# Mutating an antibody Fv against a Streptomyces DUF3973 protein

The target is a DUF3973 domain-containing protein from an unclassified Streptomyces.

Target sequence: MQPKDTYCVYCRSTERHVPLTENQQRWVREQKGAHLYVGDLIMCAAGACRKVRSSGNTRRFHPEYLRIPEGVE

Starting heavy chain (HC) and light chain (LC), each numbered sequentially: VH: QVQLQESGPGLVKPSETLSLTCAVSGYSISDDYAFGWIRQPPGKGLEWIGSIYGSGSTSYNPSLKSRVTISVDTSKNQFSLKLSSVTAADTAVYYCAGDYGGALSFDNWGQGTLVTVSS VL: QSVLTQPPSVSAAPGQKVTISCSGSSSSMKYTWVSWYQQLPGTAPKKLIYDNKRRASGIPDRFSGSKSGTSATLGITGLQTGDEADYYCGTQGKFNIYVFGGGTKLEIK

Backbone model:
């Protein structure tokens, strides 16, 4: 999956997003549930933002309250 | 600038439902923001009750979850708390607070309203 | 489940420095974003620090935050009598469940 520019609710602007790494996908399942589909998740690459969203879902907060912490690479 | 103001009855009878409203001014409630309810019993610490987005998605403190409903009314620019089956242990100052942009922190707080549960 | 532990109180003289700790389990702290709140007597809490170390708007640089492993620290230098307050850490845990620490009362003098 390629990087893409889309809206970031944390930055309140269109920002570059990158696909999650395998380790980041694993961390997300630990937070949200082992059966959560993570294959379409992307992370805001602006500065230290790291806010997660779905690449295919039009809801800007999905999944809600999720930011990849420092150290999860 | 965003301002939040709690309103509702200050006295609630045991076994009844505590009902509060938070009015938001200076900004329209939208999917881009989350709002929370936090309470503080007199002389004690802060307890998060739950949060809601403008879309209606919610999360609740597991210790309260069976008794809590948080909802949003975007046409009135308000969100609300209902806590059922109250006891004296639910006596607290109740705050509403906003998390603007998913920083996972509460930027703006209302001044708080004391709710007393008394027989 | 997650519990954030803070000392119940700390004290220091004006002009001194204090640190306030906030610790939790690996699952509640190691990979989370920590915030700090100040509650002056009789007032609502105010955000001081977010994202582990970033100062909220208008907060002077004598307030600082850091995080290492399962512990976070609020530092306050140049203590003033107006800093006498309760201080809370907070973080979002698994399943979008937010948790505050138990709070620390800072006494000046």
């Amino acid at each position: 999956m390629q990087p893409k520019d889309t809206y970031c609710v944390y930055c309140r602007s269109t920002e570059r997003h990158v696909p999650l790494t395998e380790n980041q996908q694993r961390w997300v399942r630990e937070q949200k549930g082992a059966h959560l589909y993570v294959g379409d998740l992307i992370m805001c690459a602006a500065g230290a933002c790291r806010k997660v969203r779905s690449s295919g879902n039009t809801r800007r907060f999905h999944p809600e309250y999720l930011r990849i912490p420092e150290g999860v690479e | 600038q965003v301002q939040l103001q709690e309103s509702g009855p200050g006295l609630v009878k045991p076994s009844e439902t505590l009902s509060l409203t938070c009015a938001v001014s200076g900004y329209s409630i939208s999917d881009d923001y989350a709002f929370g309810w936090i309470r503080q019993p007199p002389g004690k610490g802060l307890e998060w009750i739950g949060s809601i987005y403008g879309s209606g998605s919610t999360s609740y403190n597991p210790s309260l979850k069976s008794r809590v409903t948080i909802s949003v009314d975007t046409s009135k620019n308000q969100f609300s708390l209902k806590l059922s089956s109250v006891t004296a242990a639910d006596t607290a100052v109740y705050y509403c607070a906003g998390d603007y942009g998913g920083a996972l922190s509460f930027d703006n707080w209302g001044q708080g309203t004391l709710v007393t549960v008394s027989s | 489940q997650s519990v954030l532990t803070q000392p119940p109180s700390v004290s220091a003289a004006p002009g001194q420095k204090v640190t306030i700790s906030c610790s939790g389990s690996s699952s509640s702290m190691k990979y989370t974003w920590v915030s700090w709140y100040q509650q002056l007597p009789g007032t609502a809490p105010k955000k001081l620090i977010y994202d582990n170390k970033r100062r909220a708007s208008g907060i002077p640089d004598r307030f600082s935050g850091s995080k290492s492993g399962t512990s976070a620290t609020l530092g306050i230098t140049g203590l003033q009598t107006g800093d006498e307050a309760d201080y809370y850490c907070g973080t979002q845990g698994k399943f979008n469940i937010y948790v505050f620490g138990g709070g620390t009362k800072l006494e000046i003098k």

All structures and binding outcomes here are computed rather than measured.

## LC K94Y

If LC K94Y goes ahead, the starting design is predicted to remain the better binder. Lysine and tyrosine both rest against target Q31, so the local contact does not explain the decline. Farther away, HC D99 meets target Y65, while HC D32 loses its hydrogen bond to target Y7. The starting design remains the current lead.

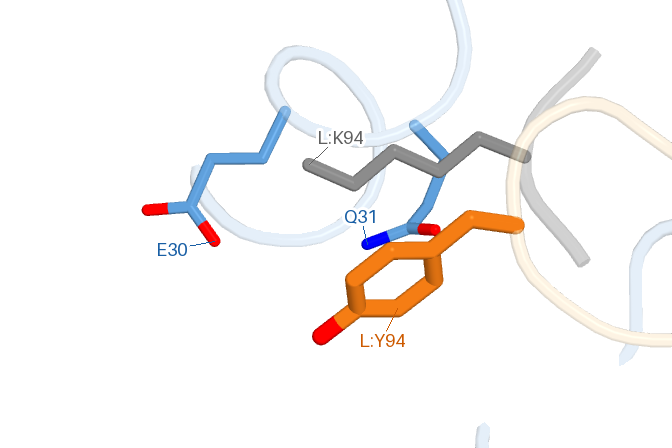
LC K94Y beside target E30 and Q31, with the old side chain gray, the new one orange and target residues blue. In every panel, a dashed line is a polar contact in that particular model; the text counts only contacts that most of the models share.

## HC Y33I, HC S57G and LC D51W

With HC Y33I, HC S57G and LC D51W, the Fv ends up binding far worse in the prediction and cannot be placed reliably. In the current lead, LC D51 hydrogen-bonds to target Y10 and forms a salt bridge with target R67, HC S57 hydrogen-bonds to target E64, and HC Y33 only grazes the surface. Tryptophan lacks the charge and glycine the hydroxyl, so either loss could contribute. The mutations are dropped.

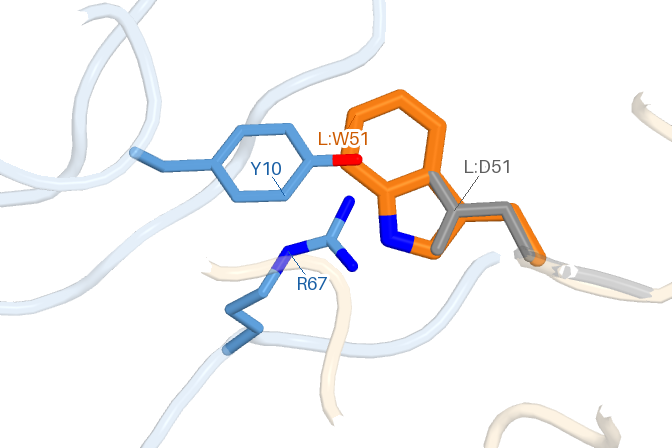
LC D51W, overlaid on the earlier pose, with target Y10 and R67.

## HC S57R, LC T32M and LC D51L

Judged against the current lead, the design with HC S57R, LC T32M and LC D51L has a far looser predicted hold. No dependable pose emerges. Arginine might pair with target E64, and LC T32 had only brushed target P69, but leucine cannot replace the aspartate's bonds to target Y10 and R67. Suspicion again falls on the loss of LC D51 or HC S57, and both are retained.

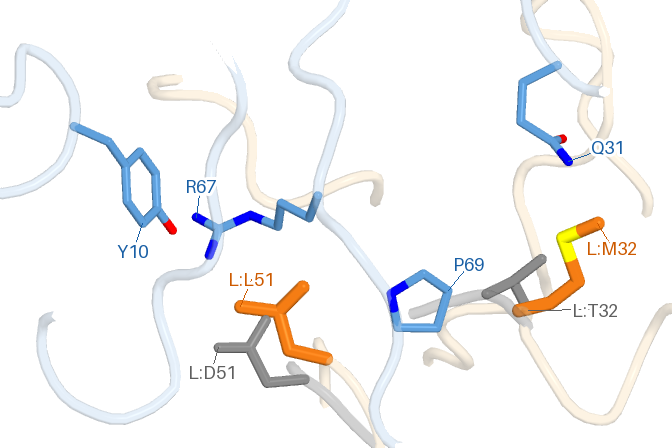
LC D51L and LC T32M with target Y10, Q31, R67 and P69.

## HC D31S, HC G101A and LC N96D

The design carrying HC D31S, HC G101A and LC N96D is a stronger predicted binder than the current lead. LC D96 turns a hydrogen bond with target K32 into a salt bridge. HC A101 trades glycine's backbone hydrogen bond with target Y10 for packing against target V9 and Y10, while HC S31 gives up a marginal contact with target F61.

Charge pairing and the added methyl group may outweigh two losses elsewhere, the HC D32 bond to target Y7 and HC A103 packing on target Y10. Their separate effects are unknown, and all three mutations pass into the new lead.

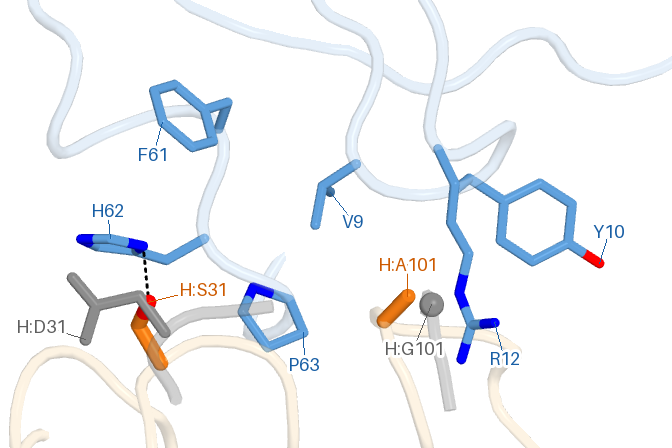
HC G101A and HC D31S with target V9, Y10, R12 and F61.

## HC A103V

With HC A103V applied, binding is predicted to be maintained. Alanine skims target Y10 and R67, whereas valine sits against both and reaches target K51. HC G102 and LC D96 also gain contacts with target Y65. The added contact brings no evident benefit, so alanine stays.

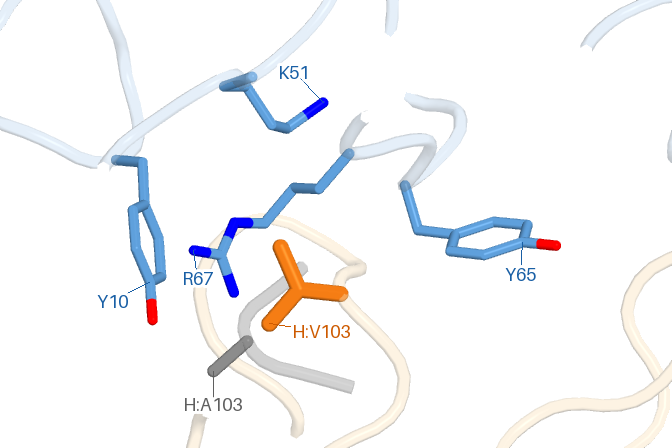
HC A103V among target Y10, K51, Y65 and R67.

## HC G54H

If HC G54H goes ahead, the current lead is expected to be roughly matched as a binder. Glycine makes no lasting contact, while histidine lies against target F61 and E64. The site appears to accept a ring without rewarding it, and glycine is kept.

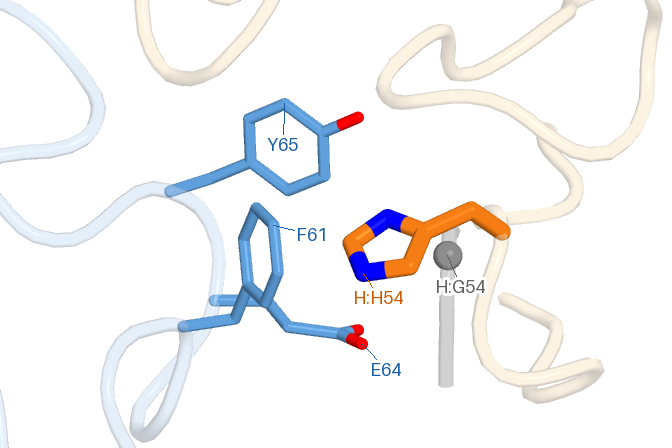
HC G54H with target F61, E64 and Y65.

## HC G102S, LC F95M and LC D96E

As for HC G102S, LC F95M and LC D96E, the modelled Fv ends up binding far worse. Serine firms up a faint contact with target Y65. Methionine keeps the backbone hydrogen bond to target Q31 and the packing on target K32, but no longer packs on target Q31. Glutamate preserves the salt bridge to target K32. These modest changes do not fully explain so large a decline, and the design is set aside.

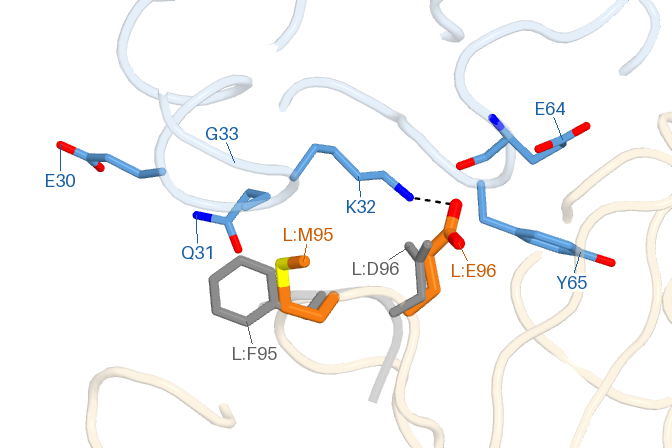
LC F95M and LC D96E with target Q31, K32 and Y65.

## HC S31D, HC A101G and LC F95L

Compared with the current lead, HC S31D, HC A101G and LC F95L give a looser computed hold. HC position 31 has no stable contact either way. Returning to glycine weakens packing on target V9 and Y10, and leucine keeps the backbone bond but loses phenylalanine's packing on target Q31 and K32. Either loss could be responsible, and the lead is unchanged.

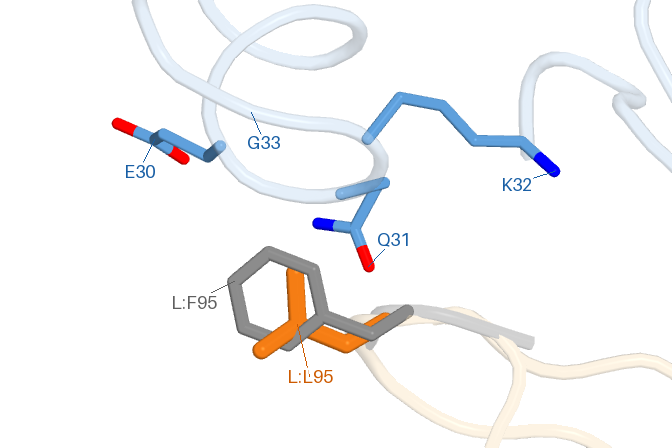
LC F95L alongside target E30 through G33.

## HC Y33T

The HC Y33T design is a weaker predicted binder than the current lead. Tyrosine has no persistent target contact at this stage, and threonine merely brushes target Y65, so the contacts offer no explanation. The ring, which is kept, may help shape its loop.

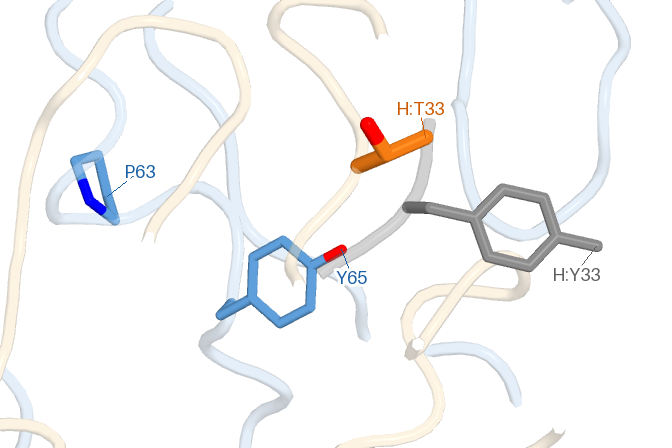
HC Y33T with target P63 and Y65.

## LC Y31M

With LC Y31M applied, predicted binding is enhanced. Tyrosine lies against target P69, G71 and V72, whereas methionine makes no regular contact. However, LC T32 now packs on target P69, and HC Y53 and LC Q92 gain hydrogen bonds to the backbone of target Y65, although HC S55 loses one to target E64. Removing the ring may let the Fv settle more favorably. This design becomes the current lead.

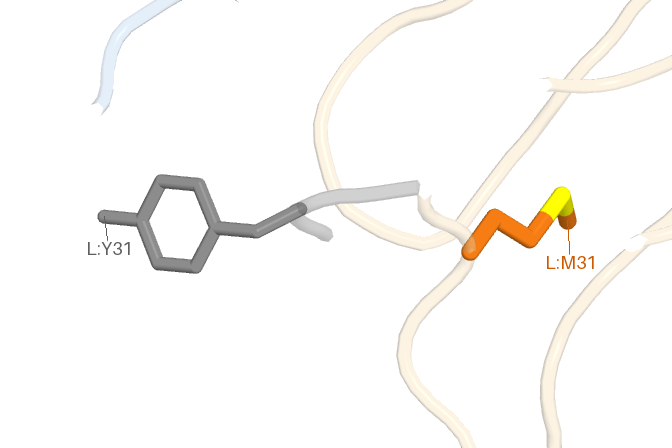
LC Y31M, with the old binder overlaid on the new pose and no target residue near enough to draw.

## HC L104E, LC Q92K and LC D96G

If HC L104E, LC Q92K and LC D96G go ahead, the current lead is predicted to be by far the better binder. All three original residues contact target Y65, and the mutant has no reliable pose. Placing charges beside that ring while removing the salt bridge to target K32 is plausibly costly. None is adopted.

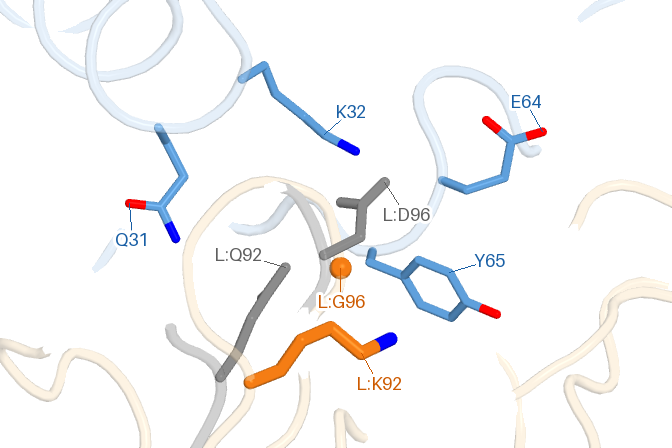
LC D96G and LC Q92K, overlaid on the earlier pose, with target Q31, K32, E64 and Y65.

## HC S51L, HC Y53K and HC G102K

With HC S51L, HC Y53K and HC G102K, the Fv ends up with far worse computed binding and an uncertain placement. In the current lead, HC Y53 packs against target F61, E64 and Y65 and bonds to the backbone of the last, while HC S51 and HC G102 just reach target Y65. Losing the ring and enlarging two small residues may disrupt this patch. The design is discarded.

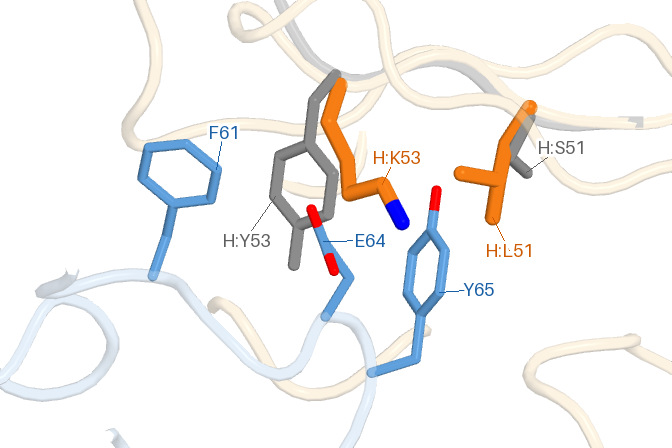
HC Y53K and HC S51L, overlaid on the earlier pose, with target F61, E64 and Y65.

## HC A101G, LC F95G and LC D96G

Judged against the current lead, the predicted hold with HC A101G, LC F95G and LC D96G is far looser. Packing on target Y10, Q31, K32 and Y65 fades, and the salt bridge to target K32 disappears. Hydrogen bonds from HC Y53 to target Y65 and LC G93 to target Q31 also go. The glycines probably cost both contact surface and loop rigidity, and are not kept.

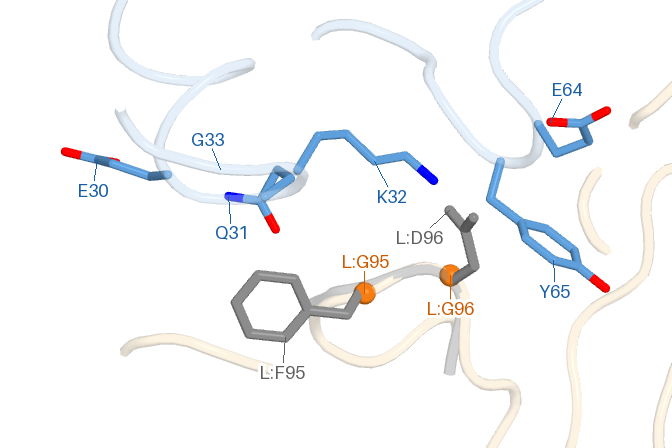
LC F95G and LC D96G with target Q31, K32 and Y65.

## LC Q92F

The LC Q92F design is modelled as a weaker binder than the current lead. Phenylalanine still meets target Y65 but cannot reproduce glutamine's hydrogen bond to its backbone. The LC G93 bond to target Q31 is lost too. The site seems to need a polar group, so glutamine stays.

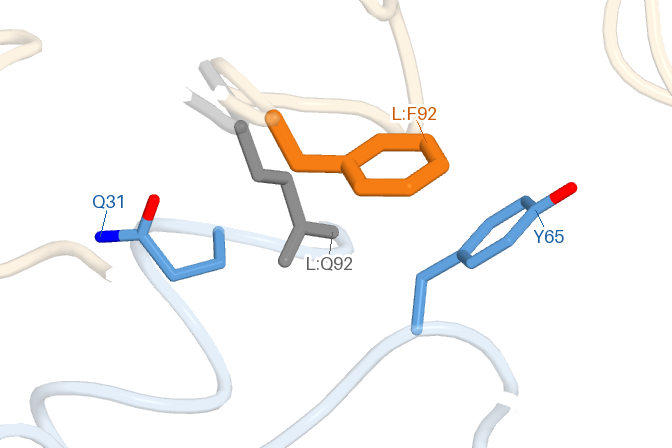
LC Q92F with target Q31 and Y65.

## LC F95N

With LC F95N applied, binding is expected to be reduced. The backbone hydrogen bond to target Q31 survives, but packing on target Q31 and K32 vanishes, along with the LC G93 bond. This single mutation suggests that the ring itself matters, consistent with the combined designs containing methionine, leucine or glycine here. Phenylalanine is retained.

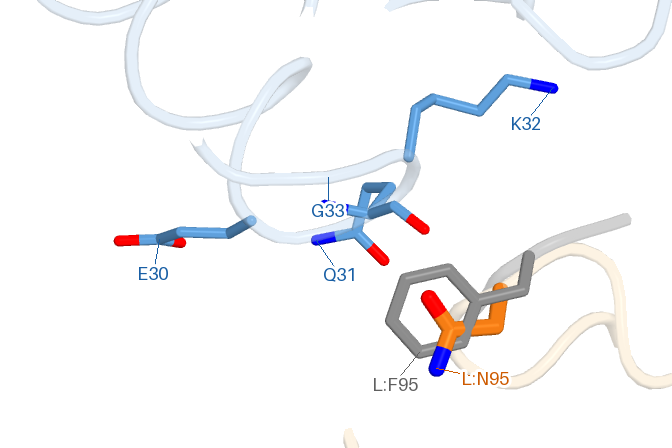
LC F95N alongside target E30 through G33.

## HC D32Y

If HC D32Y goes ahead, the current lead is predicted to remain much the better binder. Aspartate rests on target V9 and forms a salt bridge with target R60, while the tyrosine design has no trustworthy pose. Lost charge, added bulk or both may be the cause, and aspartate stays.

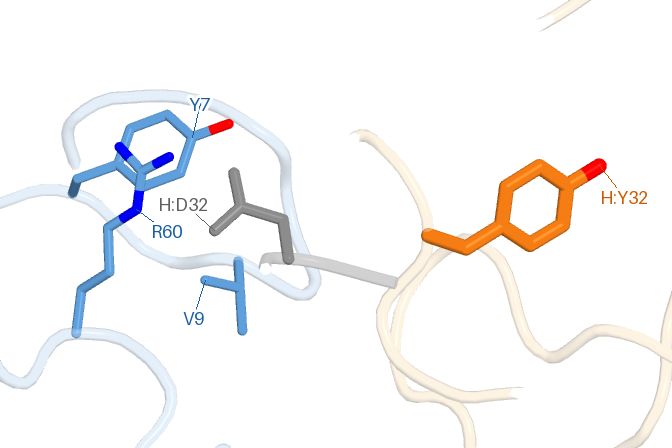
HC D32Y, overlaid on the earlier pose, with target Y7, V9 and R60.

## HC D32E, HC Y53H and HC Y100I

As for HC D32E, HC Y53H and HC Y100I, predicted binding ends up far worse, with no convincing pose. Glutamate may be too long to pair well with target R60, and histidine too short to reach the backbone of target Y65. Isoleucine cannot make tyrosine's hydrogen bond to target R12. The effects cannot be separated, and all three are dropped.

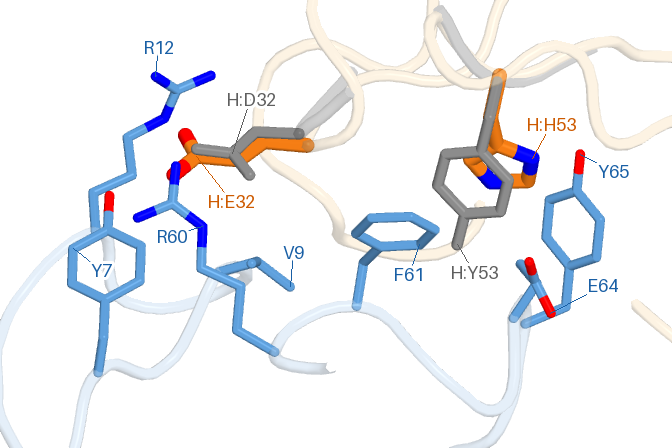
HC Y53H and HC D32E, overlaid on the earlier pose, with target V9, R60, F61 and Y65.

## HC D31S, HC G101A, LC Y31M and LC N96D together

The best design carries these four mutations. It is predicted to bind far better than the starting Fv, with moderate confidence in the modelled interface.

Final sequences: VH: QVQLQESGPGLVKPSETLSLTCAVSGYSISSDYAFGWIRQPPGKGLEWIGSIYGSGSTSYNPSLKSRVTISVDTSKNQFSLKLSSVTAADTAVYYCAGDYAGALSFDNWGQGTLVTVSS VL: QSVLTQPPSVSAAPGQKVTISCSGSSSSMKMTWVSWYQQLPGTAPKKLIYDNKRRASGIPDRFSGSKSGTSATLGITGLQTGDEADYYCGTQGKFDIYVFGGGTKLEIK

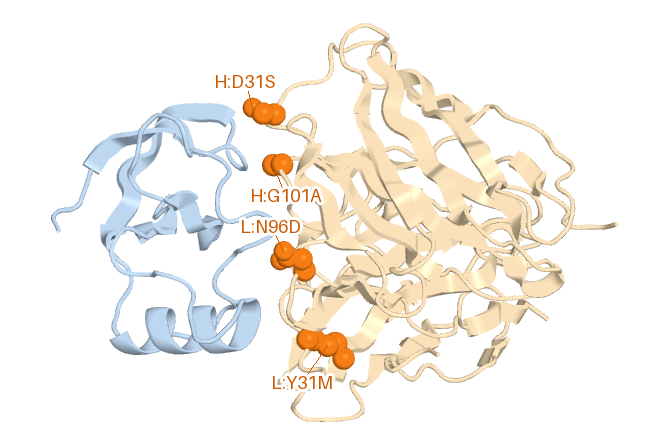
The final complex, with the target pale blue, the binder pale orange and side chains that differ from the start as orange spheres.

The predictions favor aspartates facing the target's basic residues: HC D32 at target R60, LC D51 at target R67 and LC D96 at target K32. Only the first is tested alone. Around target Y65, they favor packing from HC L104, plus side chains that both pack and donate a hydrogen bond to its backbone, HC Y53 and LC Q92.

Elsewhere, the preferred design has an aromatic LC F95 against target Q31 and K32, a small HC A101 against target Y10, and tyrosines at HC 33 and HC 100 bonding to target R12. LC W33, never mutated, covers target R67 through E70, and methionine is favored over tyrosine at LC 31.

The predictions argue against replacing the paired aspartates, removing the LC F95 ring or introducing new charges around target Y65, although the last rests on combined mutations. Extra bulk at HC 54 or HC 103 adds contact without improving predicted binding.